# Designing a nanobody against a PrtN family protein

The target is a pyocin activator PrtN family protein from Pseudomonadota, or possibly one domain of it: MSISLREAFLDAILDGTLGKGLLVTRQEVIALFPGFSENYKKVFLSNSEMSTATHSPTYKKFTQRVSDGIYRVHPQVLVERLSEREQQLAG

The starting nanobody is: EVQLVESGGGLVQPGRSLTLSCAASGFTIDDYLMGWYRQAPGKQRELVAAIDNFGQFYADSVKGRFTISRDNAKNSIYLQMNSLRPEDTALYYCAALPFGRRSVYWGQGTQVTVSS

Here is the predicted structure of the unmutated complex.
């Protein structure tokens, strides 16, 4: 069973191997996930960007652009990922 | 030891206001993502508001009514809740996301009940 880039990305943030707090860069994503294509990694953060009309994330839309190549991750998806991991450990 | 202690909950009438407080100990909140979550009976825990060095996040259901703030000198965060509605009734939790530790720190919660 393979892990999605989304799951690997969120886990890396939670584990402290990616980003600084909620801030992550396009270059960090490209550098850290060798099992995924370069083109997919290059657009991952921008393709996950939330509409400016809402502060609520969806499964697919959970980043906010701070500046070129720099994004903030919405905290709700990180807490949801932690809950998923806790359920898996308990199971 | 890390602790998050919430206070300020209570029973209030619809339309009234409350301020929740969360005091952190065992770490400094300066570089952490701090937030408020709530859980109503029979529902999943949901984000209410969060704050970091770059700004705030709010659930759509509370935007314009609730305001999160932090006071680094008191190592505390606050949630100002205005125009309260019965659907805001929930156990409200303070949370800290300590990156690199793999777990969210949670408080024990403070109950907010909005009822006539």

The site on the target combines helical residues (I13 to D15, P75, Q76, L78, V79, L82, R85), strand residues (Q64, R72, V73) and loop residues (G16, G21, L22, T54 to S56, H74). All structures and outcomes here come from computation, and none has been measured at the bench.

Each trial modifies the current lead, the best design so far. Substituted residues always belong to the binder, whose variable loops are CDR1, CDR2 and CDR3. Numbering is sequential along each chain and follows no antibody scheme.

## CDR3, CDR2 and their neighbours on the target

Problem 1. The starting nanobody has no reliable pose, so its contacts are unknown. What do P98->N and V104->L in CDR3 do?

Solution. Predicted affinity rises, and the variant becomes the current lead. L104 rests against target V79 and L82, while N98 only grazes target L14. The longer leucine may reach this hydrophobic patch better, though removing proline could also help the loop settle.

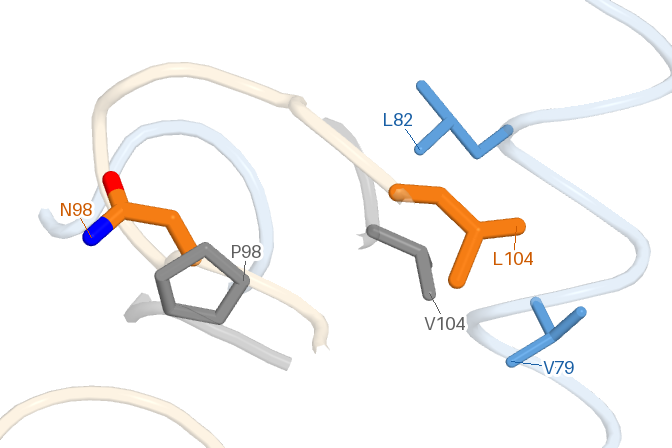
V104->L and P98->N are shown with target V79 and L82, with old side chains gray, new ones orange and target residues blue. Only one of the repeated predictions is pictured each time, with dashes for its possible hydrogen bonds; the text goes by what most predictions agree on, which may be fewer bonds.

Problem 2. In CDR2, D52 grazes target G21 and L22, F54 lies against target K20 and L23, and F57 covers target Q64, R72, H74 and P75. What follows from D52->V, F54->Q and F57->D?

Solution. The set is predicted to destabilize the complex and is dropped. No dependable pose remains. Putting a charge where the F57 ring packed is one plausible cause.

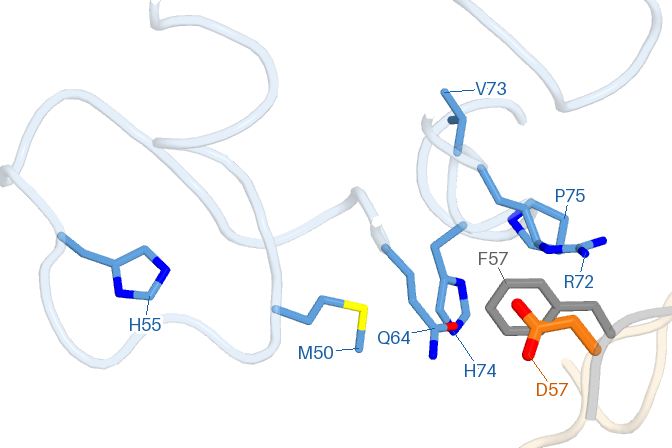
F57->D is shown with target Q64, R72, H74 and P75.

Problem 3. F99 contacts target I13, G21 and L78, and G100 shares a backbone hydrogen bond with target L14. R102 meets target L14, L82 and the like-charged R85, and forms a salt bridge with target D15. With F57 placed as before, how do F57->R, F99->G, G100->Y and R102->E fare?

Solution. Predicted affinity falls sharply, the pose becomes uncertain, and the lead stays. Likely contributors are the two lost rings and a negative charge brought near target D15.

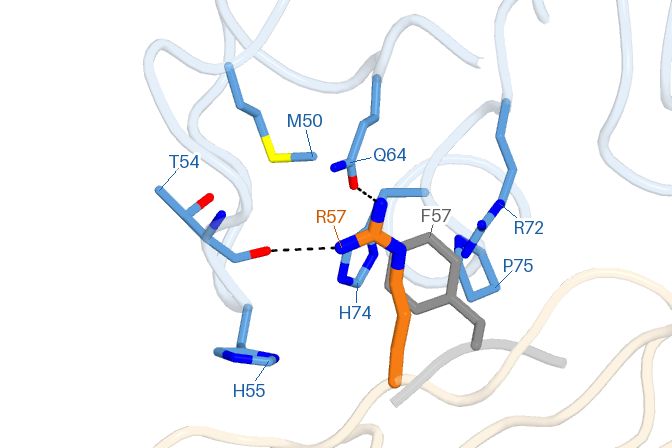
F57->R appears beside target Q64, R72, H74 and P75.

Problem 4. T28 in CDR1 has no lasting contact, F99 sits by target I13, G21 and L78, and R102 pairs with target D15 near R85. What about T28->A, F99->L and R102->S?

Solution. Together they are predicted to stabilize the complex, and all three carry forward. S102 hydrogen-bonds to the target L14 backbone through both its backbone and side chain, and also bonds to target D15. L99 touches target G21, A28 stays clear, and binder W106 gains packing with target V79. Serine may suit this polar edge while avoiding repulsion from target R85, but its share is not isolated.

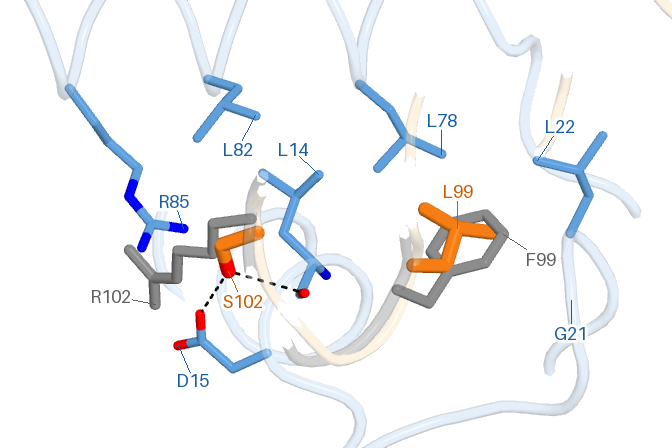
R102->S and F99->L are drawn with target L14, D15, G21 and R85.

## Around target L14 and D15

Problem 5. Y58 brushes target H55, while G100 and S102 both bond to the target L14 backbone. What is the effect of Y58->Q, G100->K and S102->V?

Solution. A large fall in predicted affinity leaves the lead in place, and the variant has no credible pose. Valine lacks serine's hydroxyl, and lysine may disfavor a backbone shape that glycine allows.

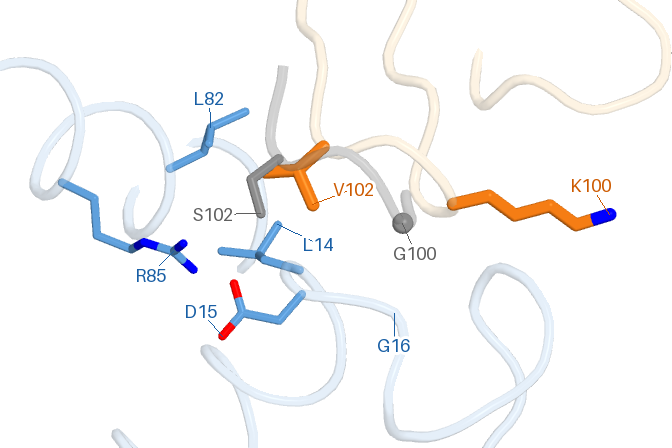
S102->V and G100->K are shown near target L14, D15 and G16.

Problem 6. D52 and R101 lightly touch target L22 and L14, respectively. F57 leans on target H74 and P75, and L99 on target G21. How does the complex respond to D52->L, F57->L, L99->P and R101->N?

Solution. It is predicted to be strongly destabilized, with no settled pose, so the set is discarded. Proline might distort CDR3 just before the bonds to target L14, although the CDR2 changes could matter as much.

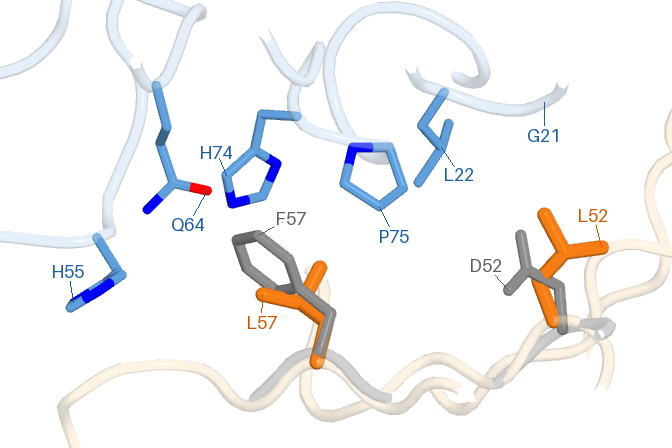
F57->L and D52->L are overlaid on the lead's pose near target L22, H74 and P75.

Problem 7. N98 grazes target L14, G100 and S102 bond to it, and F57 contacts target H74 and P75. What happens with F57->S, N98->F, G100->L and S102->G?

Solution. Predicted affinity falls steeply and the lead holds. The binder cannot be placed reliably, perhaps because CDR2 packing and CDR3 hydrogen bonding are disturbed at once.

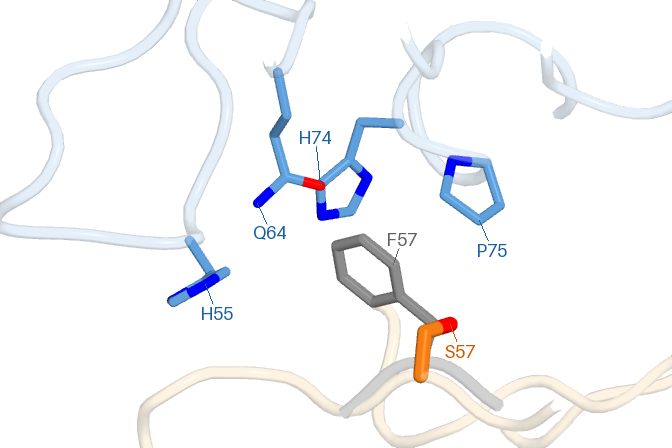
F57->S is overlaid on the lead's pose beside target H74 and P75.

Problem 8. L99 meets target G21, S102 bonds to target L14 and D15, and L104 sits on target V79 and L82. What do L99->Y, S102->F and L104->V bring?

Solution. They are predicted to destabilize the complex greatly and are not kept. No clear pose emerges. Two new rings may crowd the loop, while the serine hydroxyl and some reach at position 104 are lost.

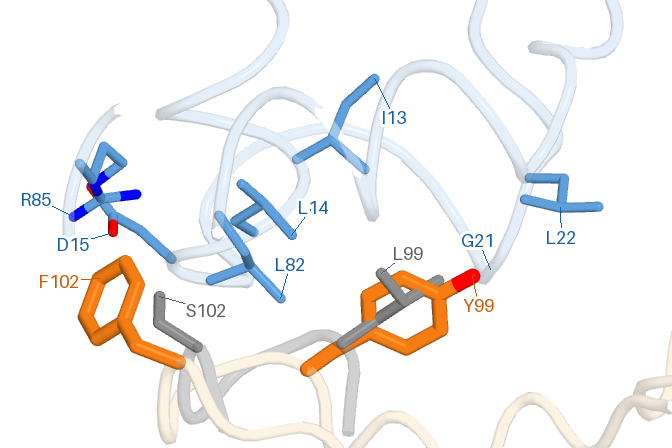
L99->Y and S102->F appear with target I13, L14, D15 and G21.

## The surface around target L22 and P75

Problem 9. F54 rests on target K20, and R101 skims target L14. How do F54->G and R101->Q compare with the current lead?

Solution. Predicted affinity is about level, so the lead is unchanged. G54 grazes target R72, and Q101 still skims L14. Binder D60 and K63 gain hydrogen bonds to target S56 and H55, respectively, while binder L47 leaves target H74 and P75. Either the old side chains contribute little, or gains offset losses.

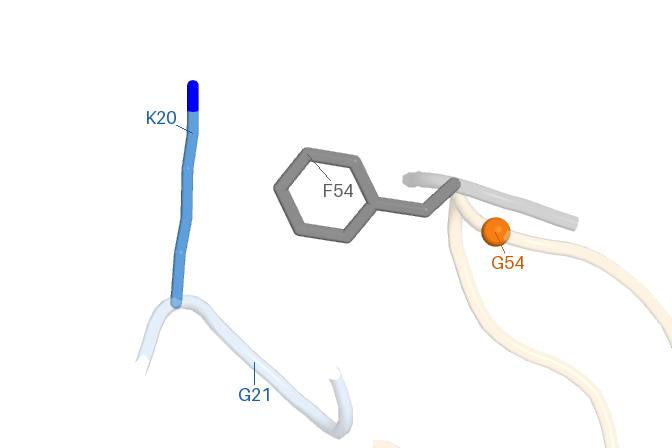
F54->G is drawn with target K20 and G21.

Problem 10. L33 in CDR1 touches target L22 and P75, G100 bonds to target L14, and L104 contacts target V79 and L82. What results from L33->Q, G100->R and L104->I?

Solution. Predicted affinity falls, and the variant is set aside. Q33 and I104 keep the same partners, but R100 loses the backbone bond and only brushes target L14, D15 and G16. That loss, or polar glutamine on a hydrophobic patch, may outweigh new packing between binder L97 and target L78.

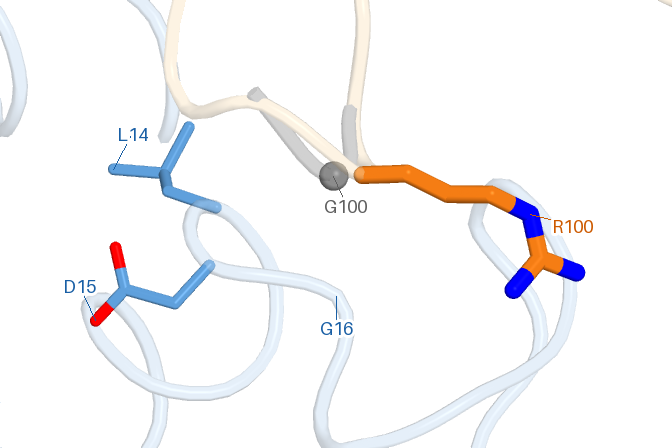
G100->R is shown beside target L14, D15 and G16.

Problem 11. A50 in CDR2 just reaches target P75, while F57 lies against target H74 and P75. What do A50->I and F57->N do?

Solution. The pair is predicted to destabilize the complex severely, leaving no trustworthy pose, and the lead stands. Asparagine may replace the ring poorly, or branched isoleucine may fit badly.

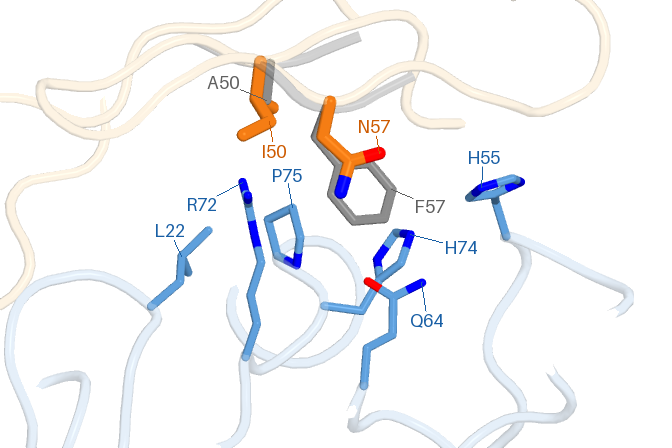
F57->N and A50->I appear with target L22, R72, H74 and P75.

Problem 12. L33 contacts target L22 and P75, F57 contacts target H74 and P75, and R101 skims target L14. How do L33->V, F57->V and R101->Q fare?

Solution. Predicted affinity rises, giving a new lead. V33 and Q101 keep their partners, and V57 adds target R72. Hydrogen bonds involving backbone atoms now link binder R45, D52 and F54 to target Q76, L22 and R72, respectively, while binder D60 leaves target T54 and H55. The smaller side chains may let the binder reseat, so a ring at 57 appears dispensable.

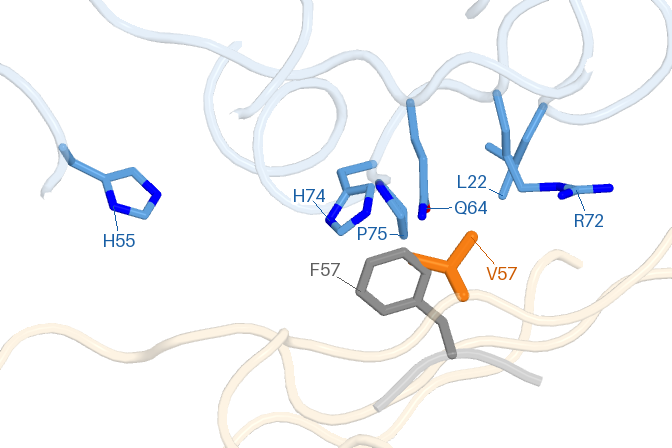
F57->V is shown with target R72, H74 and P75.

## Target R72 and D15

Problem 13. V57 sits against target R72, H74 and P75, and S102 bonds to target L14 and D15. What follows from V57->M and S102->K?

Solution. Predicted affinity falls, and neither is kept. M57 trades target P75 for Q64. K102 packs against target L14 and L82 and forms a salt bridge with D15, but lacks serine's bonds to L14 and lies near the positive R85. The salt bridge apparently cannot cover these costs.

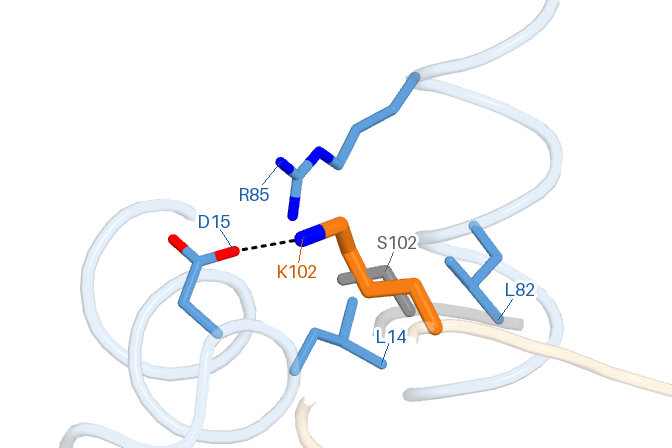
S102->K is drawn with target L14, D15, L82 and R85.

Problem 14. D52 bonds to the target L22 backbone, and S102 to target L14 and D15. F54 covers target K20, G21 and L23, and its backbone bonds to target R72. What about D52->Y, F54->T and S102->K?

Solution. These are predicted to destabilize the complex heavily, and the lead remains. With no firm pose, contacts cannot explain why, but hydrogen bonds in both loops may be lost.

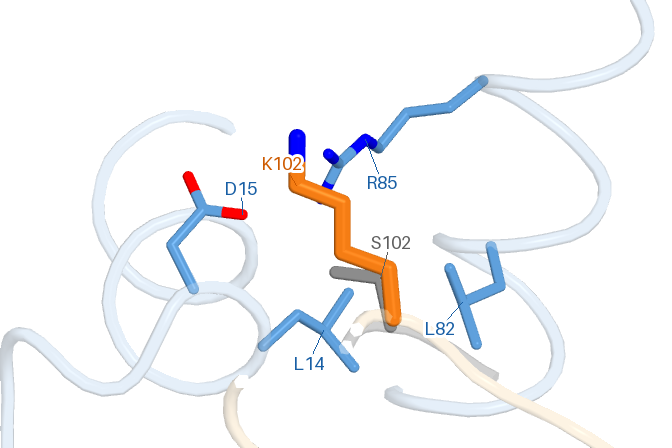
S102->K appears among target L14, D15, L82 and R85.

Problem 15. F54 and V57 flank target R72 as before, L99 touches target I13, L14 and G21, and S103 has no regular partner. What is the effect of F54->D, V57->T, L99->I and S103->T?

Solution. Predicted affinity hardly moves, and the lead is retained. T57 hydrogen-bonds to target R72 while still touching H74 and P75, and I99 meets target I13, G21 and L22. D54 and T103 make only glancing contacts. Binder D52 swaps its bond to target L22 for a salt bridge with R72, binder D60 regains target T54, and binder R45 loses its bond to target Q76. These exchanges seem to cancel.

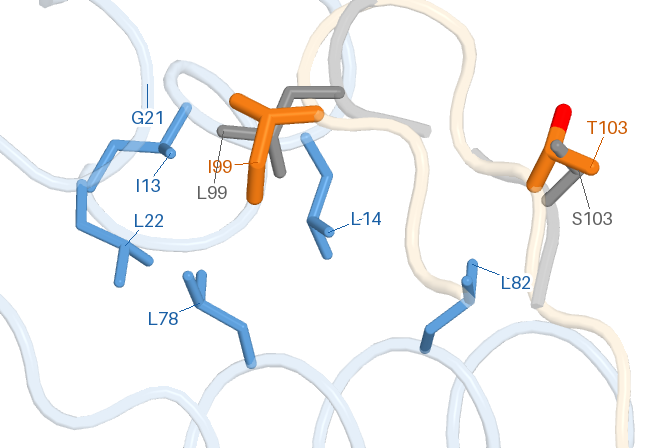
L99->I and S103->T are shown with target I13, G21, L22 and L82.

Problem 16. F54 covers target K20, G21 and L23, G100 bonds to target L14, and L104 rests on target V79 and L82. What happens with F54->E, G100->L and L104->D?

Solution. Predicted affinity falls a long way, the pose is unresolved, and the set is dropped. A charge facing hydrophobic residues and the loss of glycine's flexibility are both plausible causes.

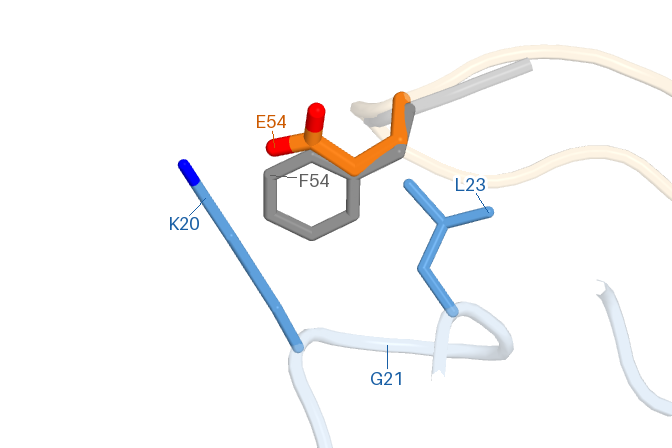
F54->E is overlaid on the lead's pose near target K20, G21 and L23.

## CDR2 and the stretch from target R72 to Q76

Problem 17. F54 covers target K20, G21 and L23, Q56 grazes target R72, V57 contacts target R72, H74 and P75, and S103 is free. How do F54->G, Q56->P, V57->F and S103->K fare?

Solution. They are predicted to stabilize the complex, and all four enter the lead. F57 spans target L22, R72, H74 and P75, while G54, P56 and K103 touch the target only lightly. Binder D52 gains packing with target L22 and a salt bridge to R72, which also bonds to the binder's G55 backbone. Binder R45 loses its bond to target Q76, and binder L47 leaves target H74 and P75. Glycine and proline may reshape the CDR2 turn so that their neighbours fit better.

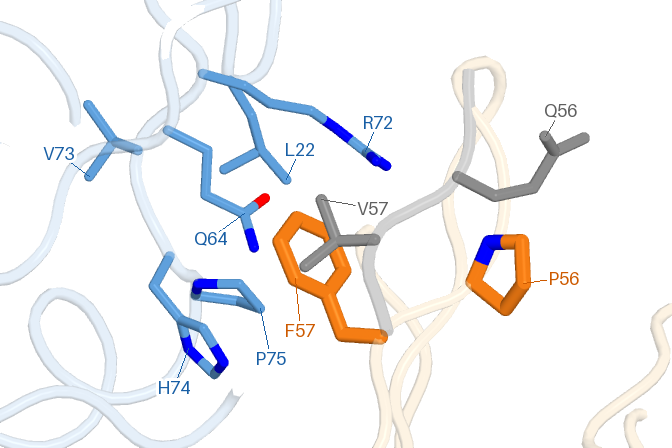
V57->F and Q56->P appear with target L22, R72, H74 and P75.

Problem 18. I29 in CDR1 makes no persistent contact, and A50 just reaches target P75. What do I29->V and A50->M do?

Solution. Predicted affinity rises, and both are kept. M50 packs against target P75, while V29 stays off the interface. Binder Y37 gains packing and a hydrogen bond with target Q76. Binder D60 bonds to target S56 but loses packing with T54, and binder L104 leaves target V79. Flexible methionine probably fills space that alanine leaves open, though V29 could act indirectly.

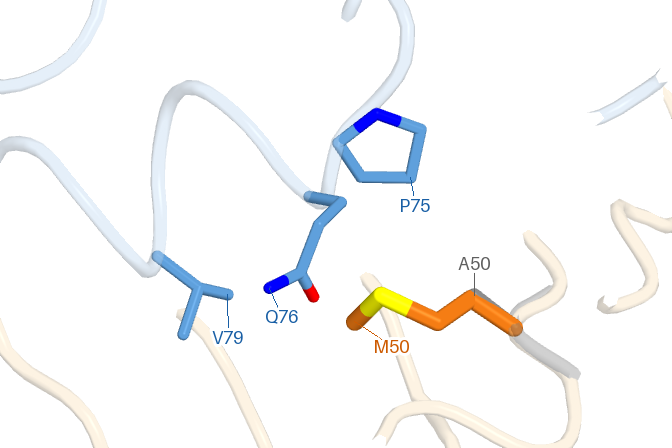
A50->M is drawn with target P75, Q76 and V79.

## The whole interface

The best design overall comes from trial 18, with a confidently modelled interface and predicted affinity far above that of the start: EVQLVESGGGLVQPGRSLTLSCAASGFAVDDYVMGWYRQAPGKQRELVAMIDNGGPFYADSVKGRFTISRDNAKNSIYLQMNSLRPEDTALYYCAALNLGQSKLYWGQGTQVTVSS

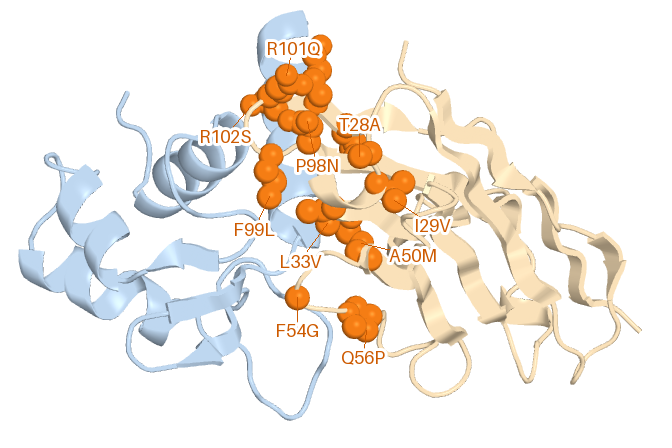
The final complex is shown with the target pale blue, the binder pale orange and side chains that differ from the start as orange spheres.

The predictions favor hydrophobic cover over target L22 and P75, supplied by binder V33, M50 and F57. Position 57 also accommodates valine or threonine, whereas variants with D, R, S, N, L or M there all lose ground. Polar contacts surround this patch: binder D52 and the G55 backbone engage target R72, while framework Y37 meets target Q76 and framework D60 meets target T54 to S56.

In CDR3, the predictions favor G100 and S102, which hydrogen-bond along the target's L14 backbone, with serine also reaching D15. Leucine or isoleucine suits position 99, beside target I13, G21 and L22. Leucine is retained at 104, although its packing fades in the final model, and positions 54, 101 and 103 tolerate some variety.

Because every trial combines substitutions, warnings about single positions are inferences. With that limit, the predictions argue against replacing G100, putting bulky or charged residues at 102, exchanging D52 for a hydrophobic or aromatic residue, or placing a charge at 57 or aspartate at 104.